The starting design is a 72-residue helical minibinder set against the FlgN protein of Methylocapsa palsarum.

Target sequence: MWNDRDTEANAAQGELRIILNAFINSVERLEEVLEHETILLKQHKPIALYDFNHKKSHGLLEFSRAMIALRALDPAAADSTANAPLIRLRSKLNENLTILQTHLEAVGAVAASIARAIQEHDSDGTYSQSINTNGRQR

Starting binder sequence: MSLKEIKKLAKFLARRINFVYKIFEMLDNFGGGKEKKAKKKKQKRVMKKVRKILKELDKVFDPQDELEDDDD

In silico complex, binder last:
């Protein structure tokens, strides 16, 4: 009876550590993808971003599964032990979102400039595909 | 950067922004999200801007752009 409780506690503790490890690894993989994307966006290298489509989708699925497993086993551990990795992930997400929004605003300014130019020329059925954007509107 | 490339970039940015918000939703659901109302309101504003930009780009491009030659 005494050894049975100790044995069950050790087994449950071992299972929790395995699931926590998988969770932390999944968070780190998401962070790496987000950090790399953020760097590429800051360097204005959009061609390299196409490689990350597949990696981000796989990481999201892995993260979702790890979160479900951790919460099913020990919800209290999800609140305490996982706190630091999740705070770090939120920080990387906010940074990534900020640079994404900056690029979106730049694209929006270009789109608005093109739309105005087309309207000023009275639509005679002319294609404006030859208009080159010489940079972003400030 | 060409008009075609601008449209592709806008669609890419829209998908990436949506991806980030999906992760935020998972985090909020996991931790019992205390800021979920404010974050959802910000998310709606951002996604509204995304849709407006995509709509403006559709006005510039003929709906038949995808039928025209895509010279890669």
């Amino acid at each position: 009876m005494w050894n049975d409780r100790d044995t069950e506690a050790n087994a449950a503790q071992g299972e929790l550590r395995i699931i926590l490890n998988a969770f932390i690894n999944s968070v780190e993989r998401l962070e790496e993808v987000l950090e790399h994307e953020t760097i590429l966006l800051k360097q204005h290298k959009p061609i390299a971003l196409y490689d990350f489509n597949h990696k981000k989708s796989h990481g999201l699925l892995e993260f979702s599964r790890a979160m479900i497993a951790l919460r099913a086993l020990d919800p209290a551990a999800a609140d305490s032990t996982a706190n630091a990795p999740l705070i770090r992930l939120r920080s990387k997400l906010n940074e990534n979102l900020t640079i994404l929004q900056t690029h979106l605003e730049a694209v929006g300014a270009v789109a608005a400039s093109i739309a105005r130019a087309i309207q000023e020329h009275d639509s005679d059925g002319t294609y404006s595909q030859s208009i080159n954007t010489n940079g972003r509107q400030r | 950067m060409s008009l075609k490339e601008i449209k592709k970039l806008a669609k890419f940015l829209a998908r990436r922004i949506n991806f980030v918000y999906k992760i935020f939703e998972m985090l909020d659901n996991f931790g019992g999200g205390k800021e979920k109302k404010a974050k959802k309101k910000k998310q709606k504003r951002v996604m509204k801007k995304v849709r407006k930009i995509l709509k403006e780009l559709d006005k510039v491009f003929d709906p038949q752009d995808e039928l025209e030659d895509d010279d890669d």

The binder's first helix makes most of the interface, laying Leu13, Ile17, Val20, Ile23, Leu27 and Phe30 along a largely hydrophobic stretch of the target's helices. Binder Arg16 and Asp28 form salt bridges with target Glu37 and Arg90, respectively. The second helix covers the target from Gln101 to Ile118.

All structures and changes in binding described here are predictions, and none is measured. Each design makes substitutions in the parent, the best binder so far.

## Design 1

With p.Ile6Thr and p.Val20Glu, the prediction is level with the parent. Binder Thr6 reaches target Ala111. Binder Glu20 trades valine's contact with target Leu97 for Leu100 and forms a salt bridge with Lys56, but lies near the like-charged Glu37. Attraction and repulsion may offset each other. The parent stays.

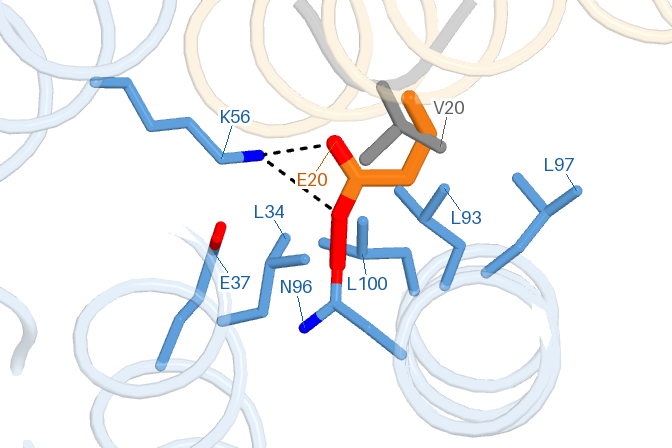
The p.Val20Glu site, with the old side chain gray, the new one orange and target residues, including Glu37, Lys56 and Leu93, blue. Here and below, any dashes link polar atoms that lie close in one sampled model; only those that persist from model to model count as bonds in the text.

## Design 2

Combining p.Leu9Val, p.Arg15Phe and p.Leu57Met leaves the prediction about even. Binder residue 9 shifts from target Val107 to Pro46, while binder Met57 adds Val107 to its contact with Ala111, perhaps compensating. Binder Phe15 finds no lasting partner. None is kept.

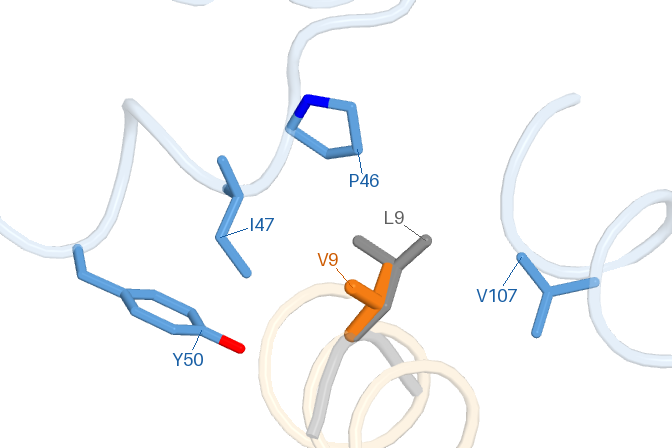
The p.Leu9Val site with target Pro46 and Val107.

## Design 3

The pair p.Arg16Lys and p.Leu27Phe comes out behind in the prediction. Binder Lys16 keeps the salt bridge to target Glu37 and adds a hydrogen bond to Asn53. Binder Phe27 gains target Leu93 but loses Phe63. The ring may fit this hollow poorly, though neither substitution is tested alone. Both are dropped.

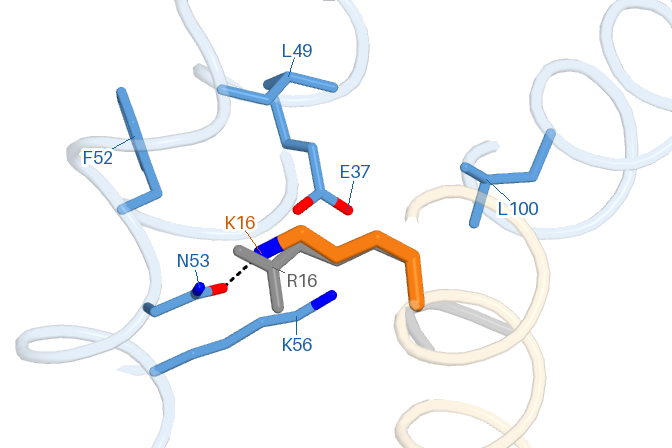
The p.Arg16Lys site with target Glu37, Asn53 and Lys56.

## Design 4

Carrying p.Leu27Gln and p.Leu57Met, this design comes out far behind in the prediction. The model cannot place it reliably, so its contacts are unknown. Since Met57 was tolerated in design 2, suspicion falls on binder Gln27, a polar amide where leucine nestled among target Phe63, Leu86 and Leu89. The parent stands.

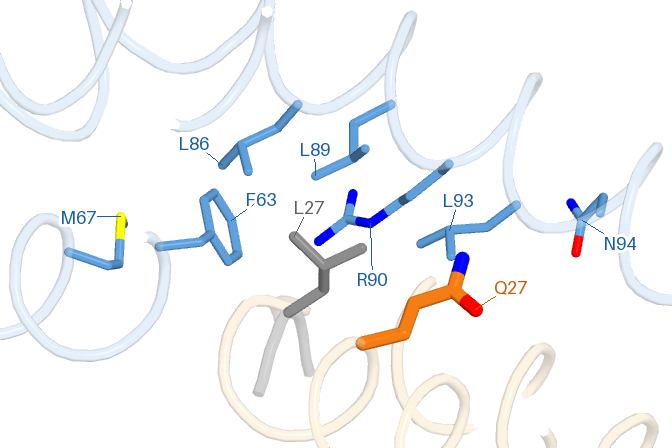
The p.Leu27Gln site with target Phe63, Leu86, Leu89 and Arg90.

## Design 5

After p.Leu13Met, p.Phe24Met and p.Glu68Trp, the predicted standing is unchanged. Both flexible methionines keep their predecessors' contacts, with binder Met13 adding target Leu100 and binder Met24 adding Leu97. Binder Trp68 stays off the interface, and binder Val60 loses target Ile118. Nothing carries forward.

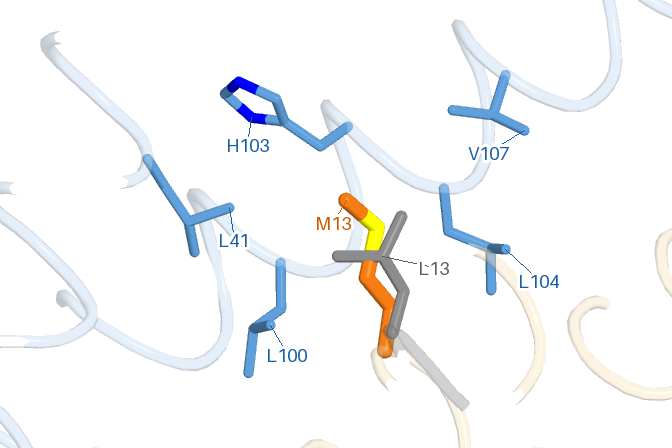
The p.Leu13Met site with target Leu100, His103 and Leu104.

## Design 6

Substitutions p.Arg16Met and p.Lys49Gln roughly tie with the parent in the prediction. The binder gives up its salt bridges to target Glu37 and Glu105. Instead, binder Met16 adds contacts with target Phe52 and Asn53 and removes a positive charge beside Lys56, while binder Gln49 meets target Leu104. Those bridges appear replaceable, but the parent remains.

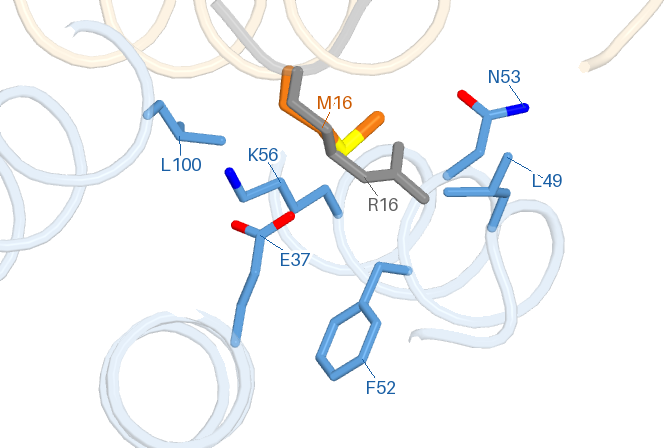
The p.Arg16Met site with target Glu37, Phe52, Asn53 and Lys56.

## Design 7

Together, p.Leu13Ile, p.Val20Ile and p.Tyr21Leu make no clear predicted difference. Binder Ile13 adds target Leu100, and binder Ile20 keeps valine's partners, Leu93 and Leu97. Binder Leu21 only grazes the latter, and the second helix loses target Gly108, Ala111 and Ile118 while gaining Glu105. These hydrophobic swaps are not retained.

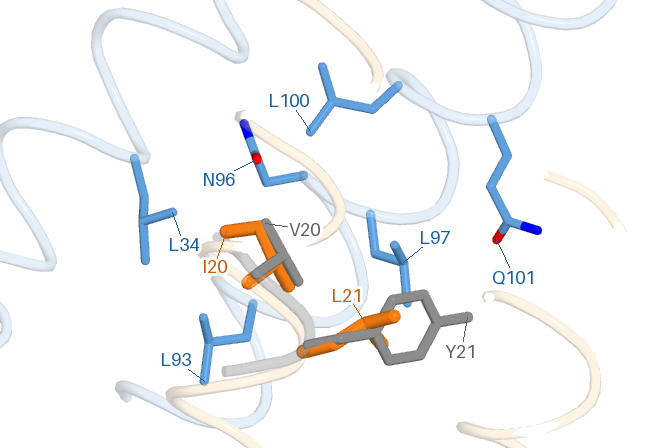
The p.Val20Ile and p.Tyr21Leu sites with target Leu93, Leu97 and Leu100.

## Design 8

The design with p.Asp28His and p.Glu68Tyr draws level in the prediction. Neither new side chain holds a target contact. The salt bridge to target Arg90 disappears, but binder Lys39 also leaves that arginine's vicinity, which may ease repulsion. The parent is unchanged.

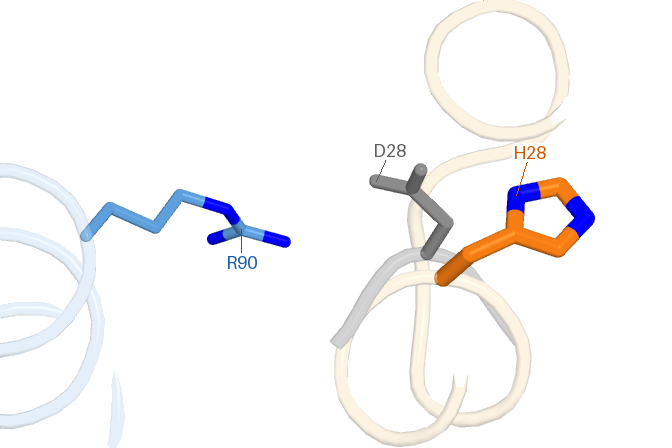
The p.Asp28His site with target Arg90.

## Design 9

For p.Phe12Gly with p.Met26Arg, the prediction hardly moves. Binder Gly12 gives up target Leu49. Binder Arg26 loses target Leu60 and Met67, keeps Phe63 and hydrogen-bonds to Ser64. The contacts do not readily explain why so much lost packing costs so little. Neither is adopted.

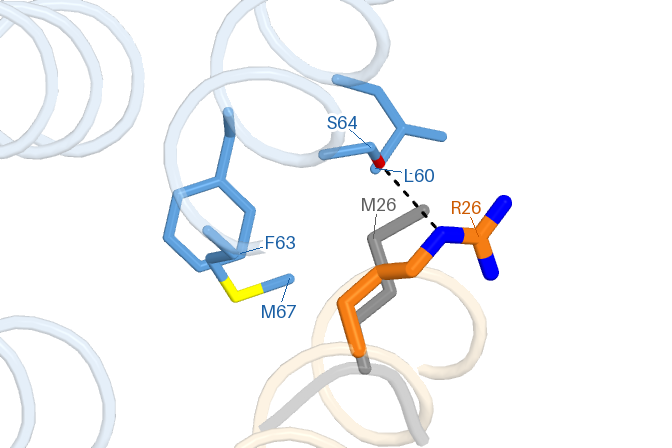
The p.Met26Arg site with target Leu60, Phe63, Ser64 and Met67.

## Design 10

Introducing p.Arg16Asp, p.Lys22Gln and p.Glu68Ala gives another predicted tie. Binder Asp16 now pairs with target Lys56 and sits unfavorably near Glu37, reversing arginine's situation. Between these opposite charges, either sign seems to bring both attraction and repulsion. Binder Gln22 still touches target Leu60, and binder Ala68 makes no contact. The parent stays.

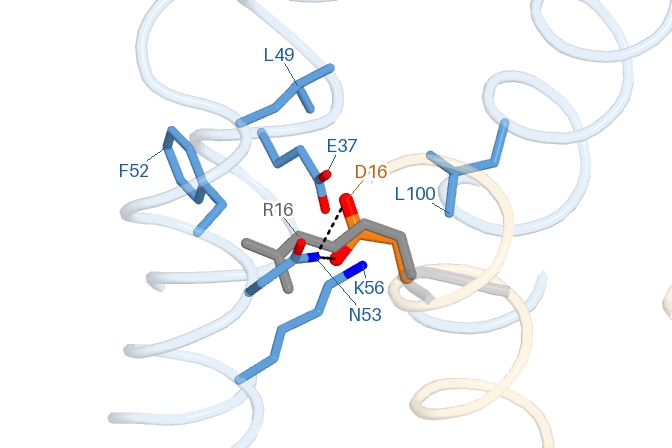
The p.Arg16Asp site with target Glu37 and Lys56.

## Design 11

The prediction puts p.Leu3Thr, p.Leu9Trp and p.Val20Tyr far behind the parent. Binder Thr3 nearly loses target Ile114, while binder Trp9 adds target Leu41, Pro46 and Leu49. Binder Tyr20 leaves target Leu97, reaches Leu34, Asn96 and Leu100, and hydrogen-bonds to Glu37. The added contacts do not explain the setback, though either large ring might crowd the interface. All are discarded.

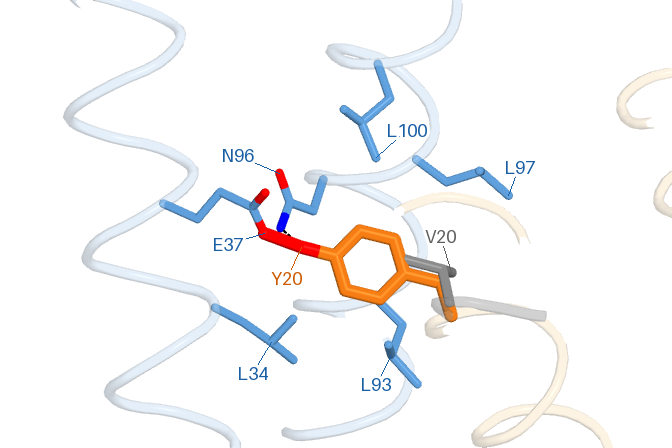
The p.Val20Tyr site with target Leu34, Glu37, Asn96 and Leu100.

## Design 12

With p.Leu3Gln and p.Leu27Ile, the design comes out ahead in the prediction. Binder Gln3 lets go of target Ile114, while binder Ile27 keeps leucine's partners: target Phe63, Leu86, Leu89 and Arg90. Nearby, binder Phe24 gains target Arg90 and binder Phe30 gains Ala82. Isoleucine's branching may seat this end of the helix better, though its share is not isolated. This design becomes the parent.

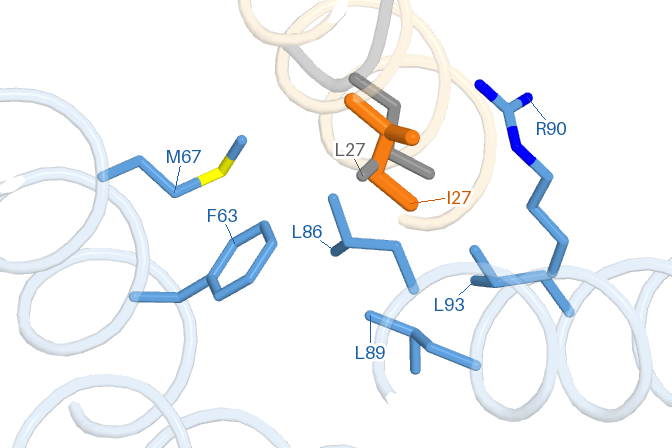
The p.Leu27Ile site with target Phe63, Leu86, Leu89 and Arg90.

## Design 13

Adding p.Phe12Pro and p.Ile27Thr leaves the design behind in the prediction. Binder Pro12 only brushes target Leu49, and proline tends to disrupt helices. Binder Thr27 hydrogen-bonds to target Arg90 but loses Leu89. As with glutamine, polarity at 27 may be costly, though the proline could also be responsible. Both are dropped.

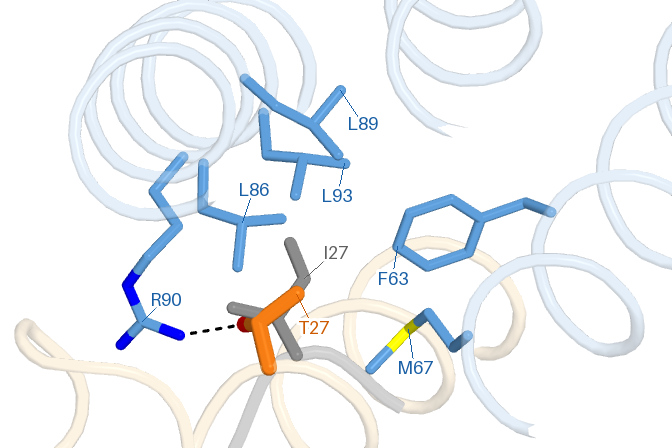
The p.Ile27Thr site with target Phe63, Leu86, Leu89 and Arg90.

## Design 14

The combination of p.Arg16Ser and p.Phe24Leu comes out ahead in the prediction. Binder Ser16 replaces the salt bridge with hydrogen bonds to both target Glu37 and Lys56. A hydroxyl can donate and accept without repelling either charge, which plausibly suits this spot. Binder Leu24 keeps target Arg90 and Leu93 but loses Asn94, and binder Phe12 gains target Glu37. The credit cannot be divided, and both substitutions enter the parent.

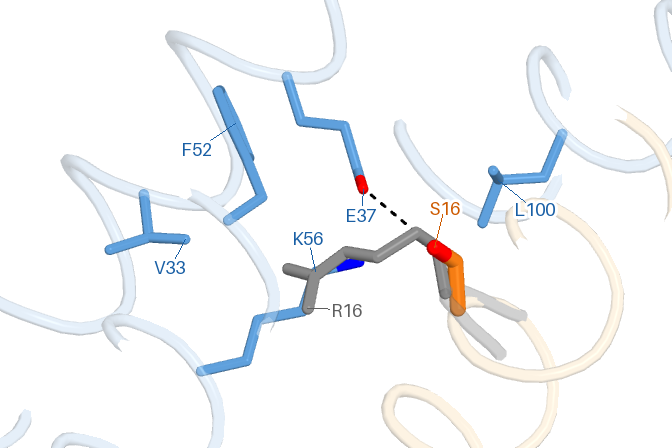
The p.Arg16Ser site with target Glu37, Lys56 and Leu100.

## Design 15

Pairing p.Phe30Ala with p.Val46Ile sets the design behind in the prediction. Binder Phe30 spanned target Met67, Arg71, Ala78, Ala82 and Leu86, whereas alanine only skims Arg71. Binder Ile27 also loses target Phe63. Since binder Ile46 keeps valine's contact with target Gln101, the missing ring is the likelier cause. The parent stands.

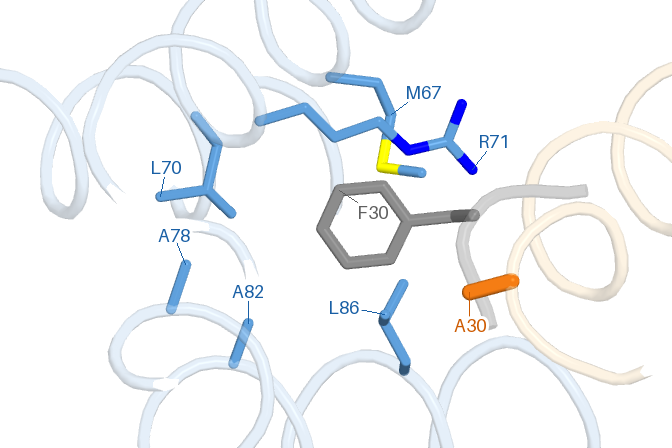
The p.Phe30Ala site with target Met67, Arg71, Ala78, Ala82 and Leu86.

## Design 16

Bearing p.Ile6Tyr, p.Lys8Phe and p.Asp28Glu, this design comes out ahead in the prediction. Binder Tyr6 rests against target Val107 and Val110, which isoleucine scarcely reached, and binder Phe8 finds target Ala48 where lysine had no partner. Binder Glu28 loses the salt bridge to target Arg90. Extra nonpolar coverage by the rings is a plausible source of the gain. All three carry forward.

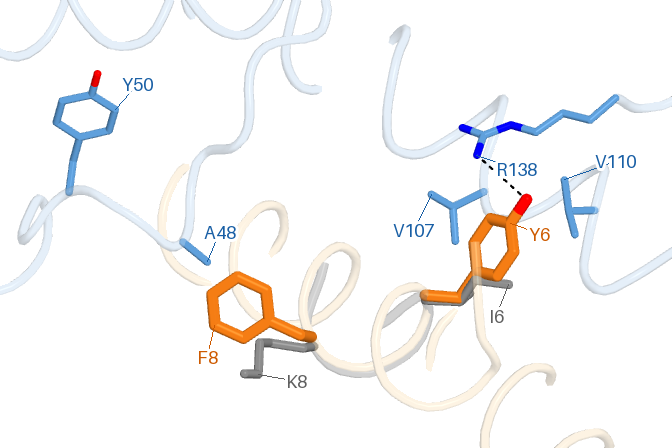
The p.Ile6Tyr and p.Lys8Phe sites with target Ala48, Val107 and Val110.

## Design 17

Under p.Phe12Gln and p.Phe19Ile, the prediction stays about level. Binder Gln12 leaves target Glu37, Ile47 and Phe52 for Leu49 and Tyr50, and hydrogen-bonds to Asn53. Binder Ile19 keeps target Lys56 and trades Leu60 for Asn53. New polar contacts may balance the lost aromatic packing. The parent is retained.

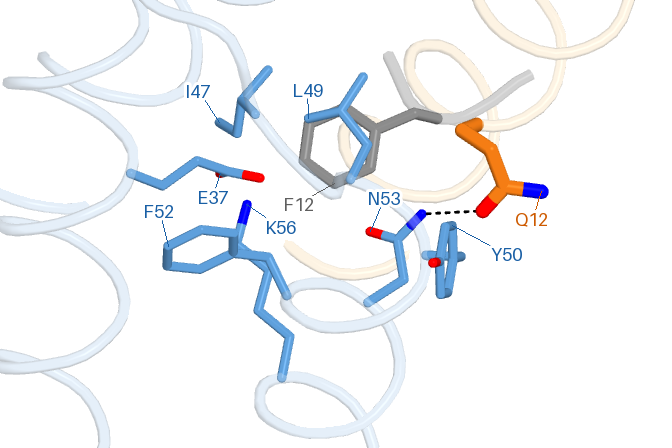
The p.Phe12Gln site with target Leu49, Tyr50, Phe52 and Asn53.

## What the target favors

The best design is design 16, which comes out far ahead of the start in the prediction, with a confidently modelled interface. It carries p.Leu3Gln, p.Ile6Tyr, p.Lys8Phe, p.Arg16Ser, p.Phe24Leu, p.Leu27Ile and p.Asp28Glu.

Final binder sequence: MSQKEYKFLAKFLARSINFVYKILEMIENFGGGKEKKAKKKKQKRVMKKVRKILKELDKVFDPQDELEDDDD

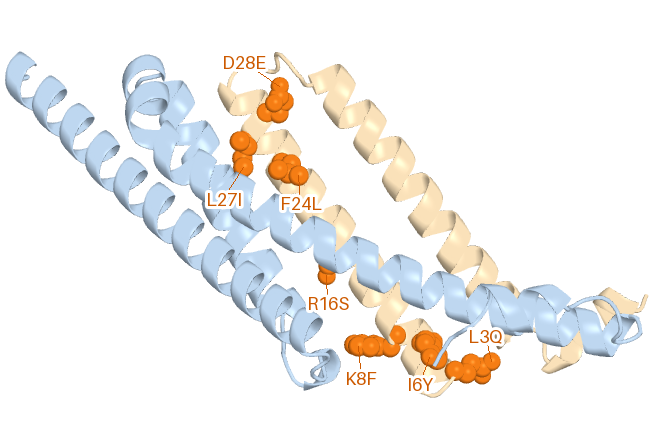
The whole final complex, with the target pale blue, the binder pale orange and side chains that differ from the start as orange spheres.

The predictions favor a hydrophobic stripe at binder positions 13, 17, 20, 23, 24 and 27, backed by nonpolar residues at 50, 53, 57 and 60. Position 27 does best with isoleucine, facing target Phe63, Leu86 and Leu89, and position 30 with phenylalanine rather than alanine. At binder position 16, the favored residue is a small, neutral serine linking target Glu37 and Lys56. Aromatic rings at binder 6 and 8 appear to extend the interface usefully, while the original salt bridges seem dispensable.

Because substitutions came in groups, these assignments remain inferences. With that caution, the predictions favor avoiding polar or aromatic residues at binder position 27, proline at 12, loss of the ring at 30, and bulky rings together at 9 and 20.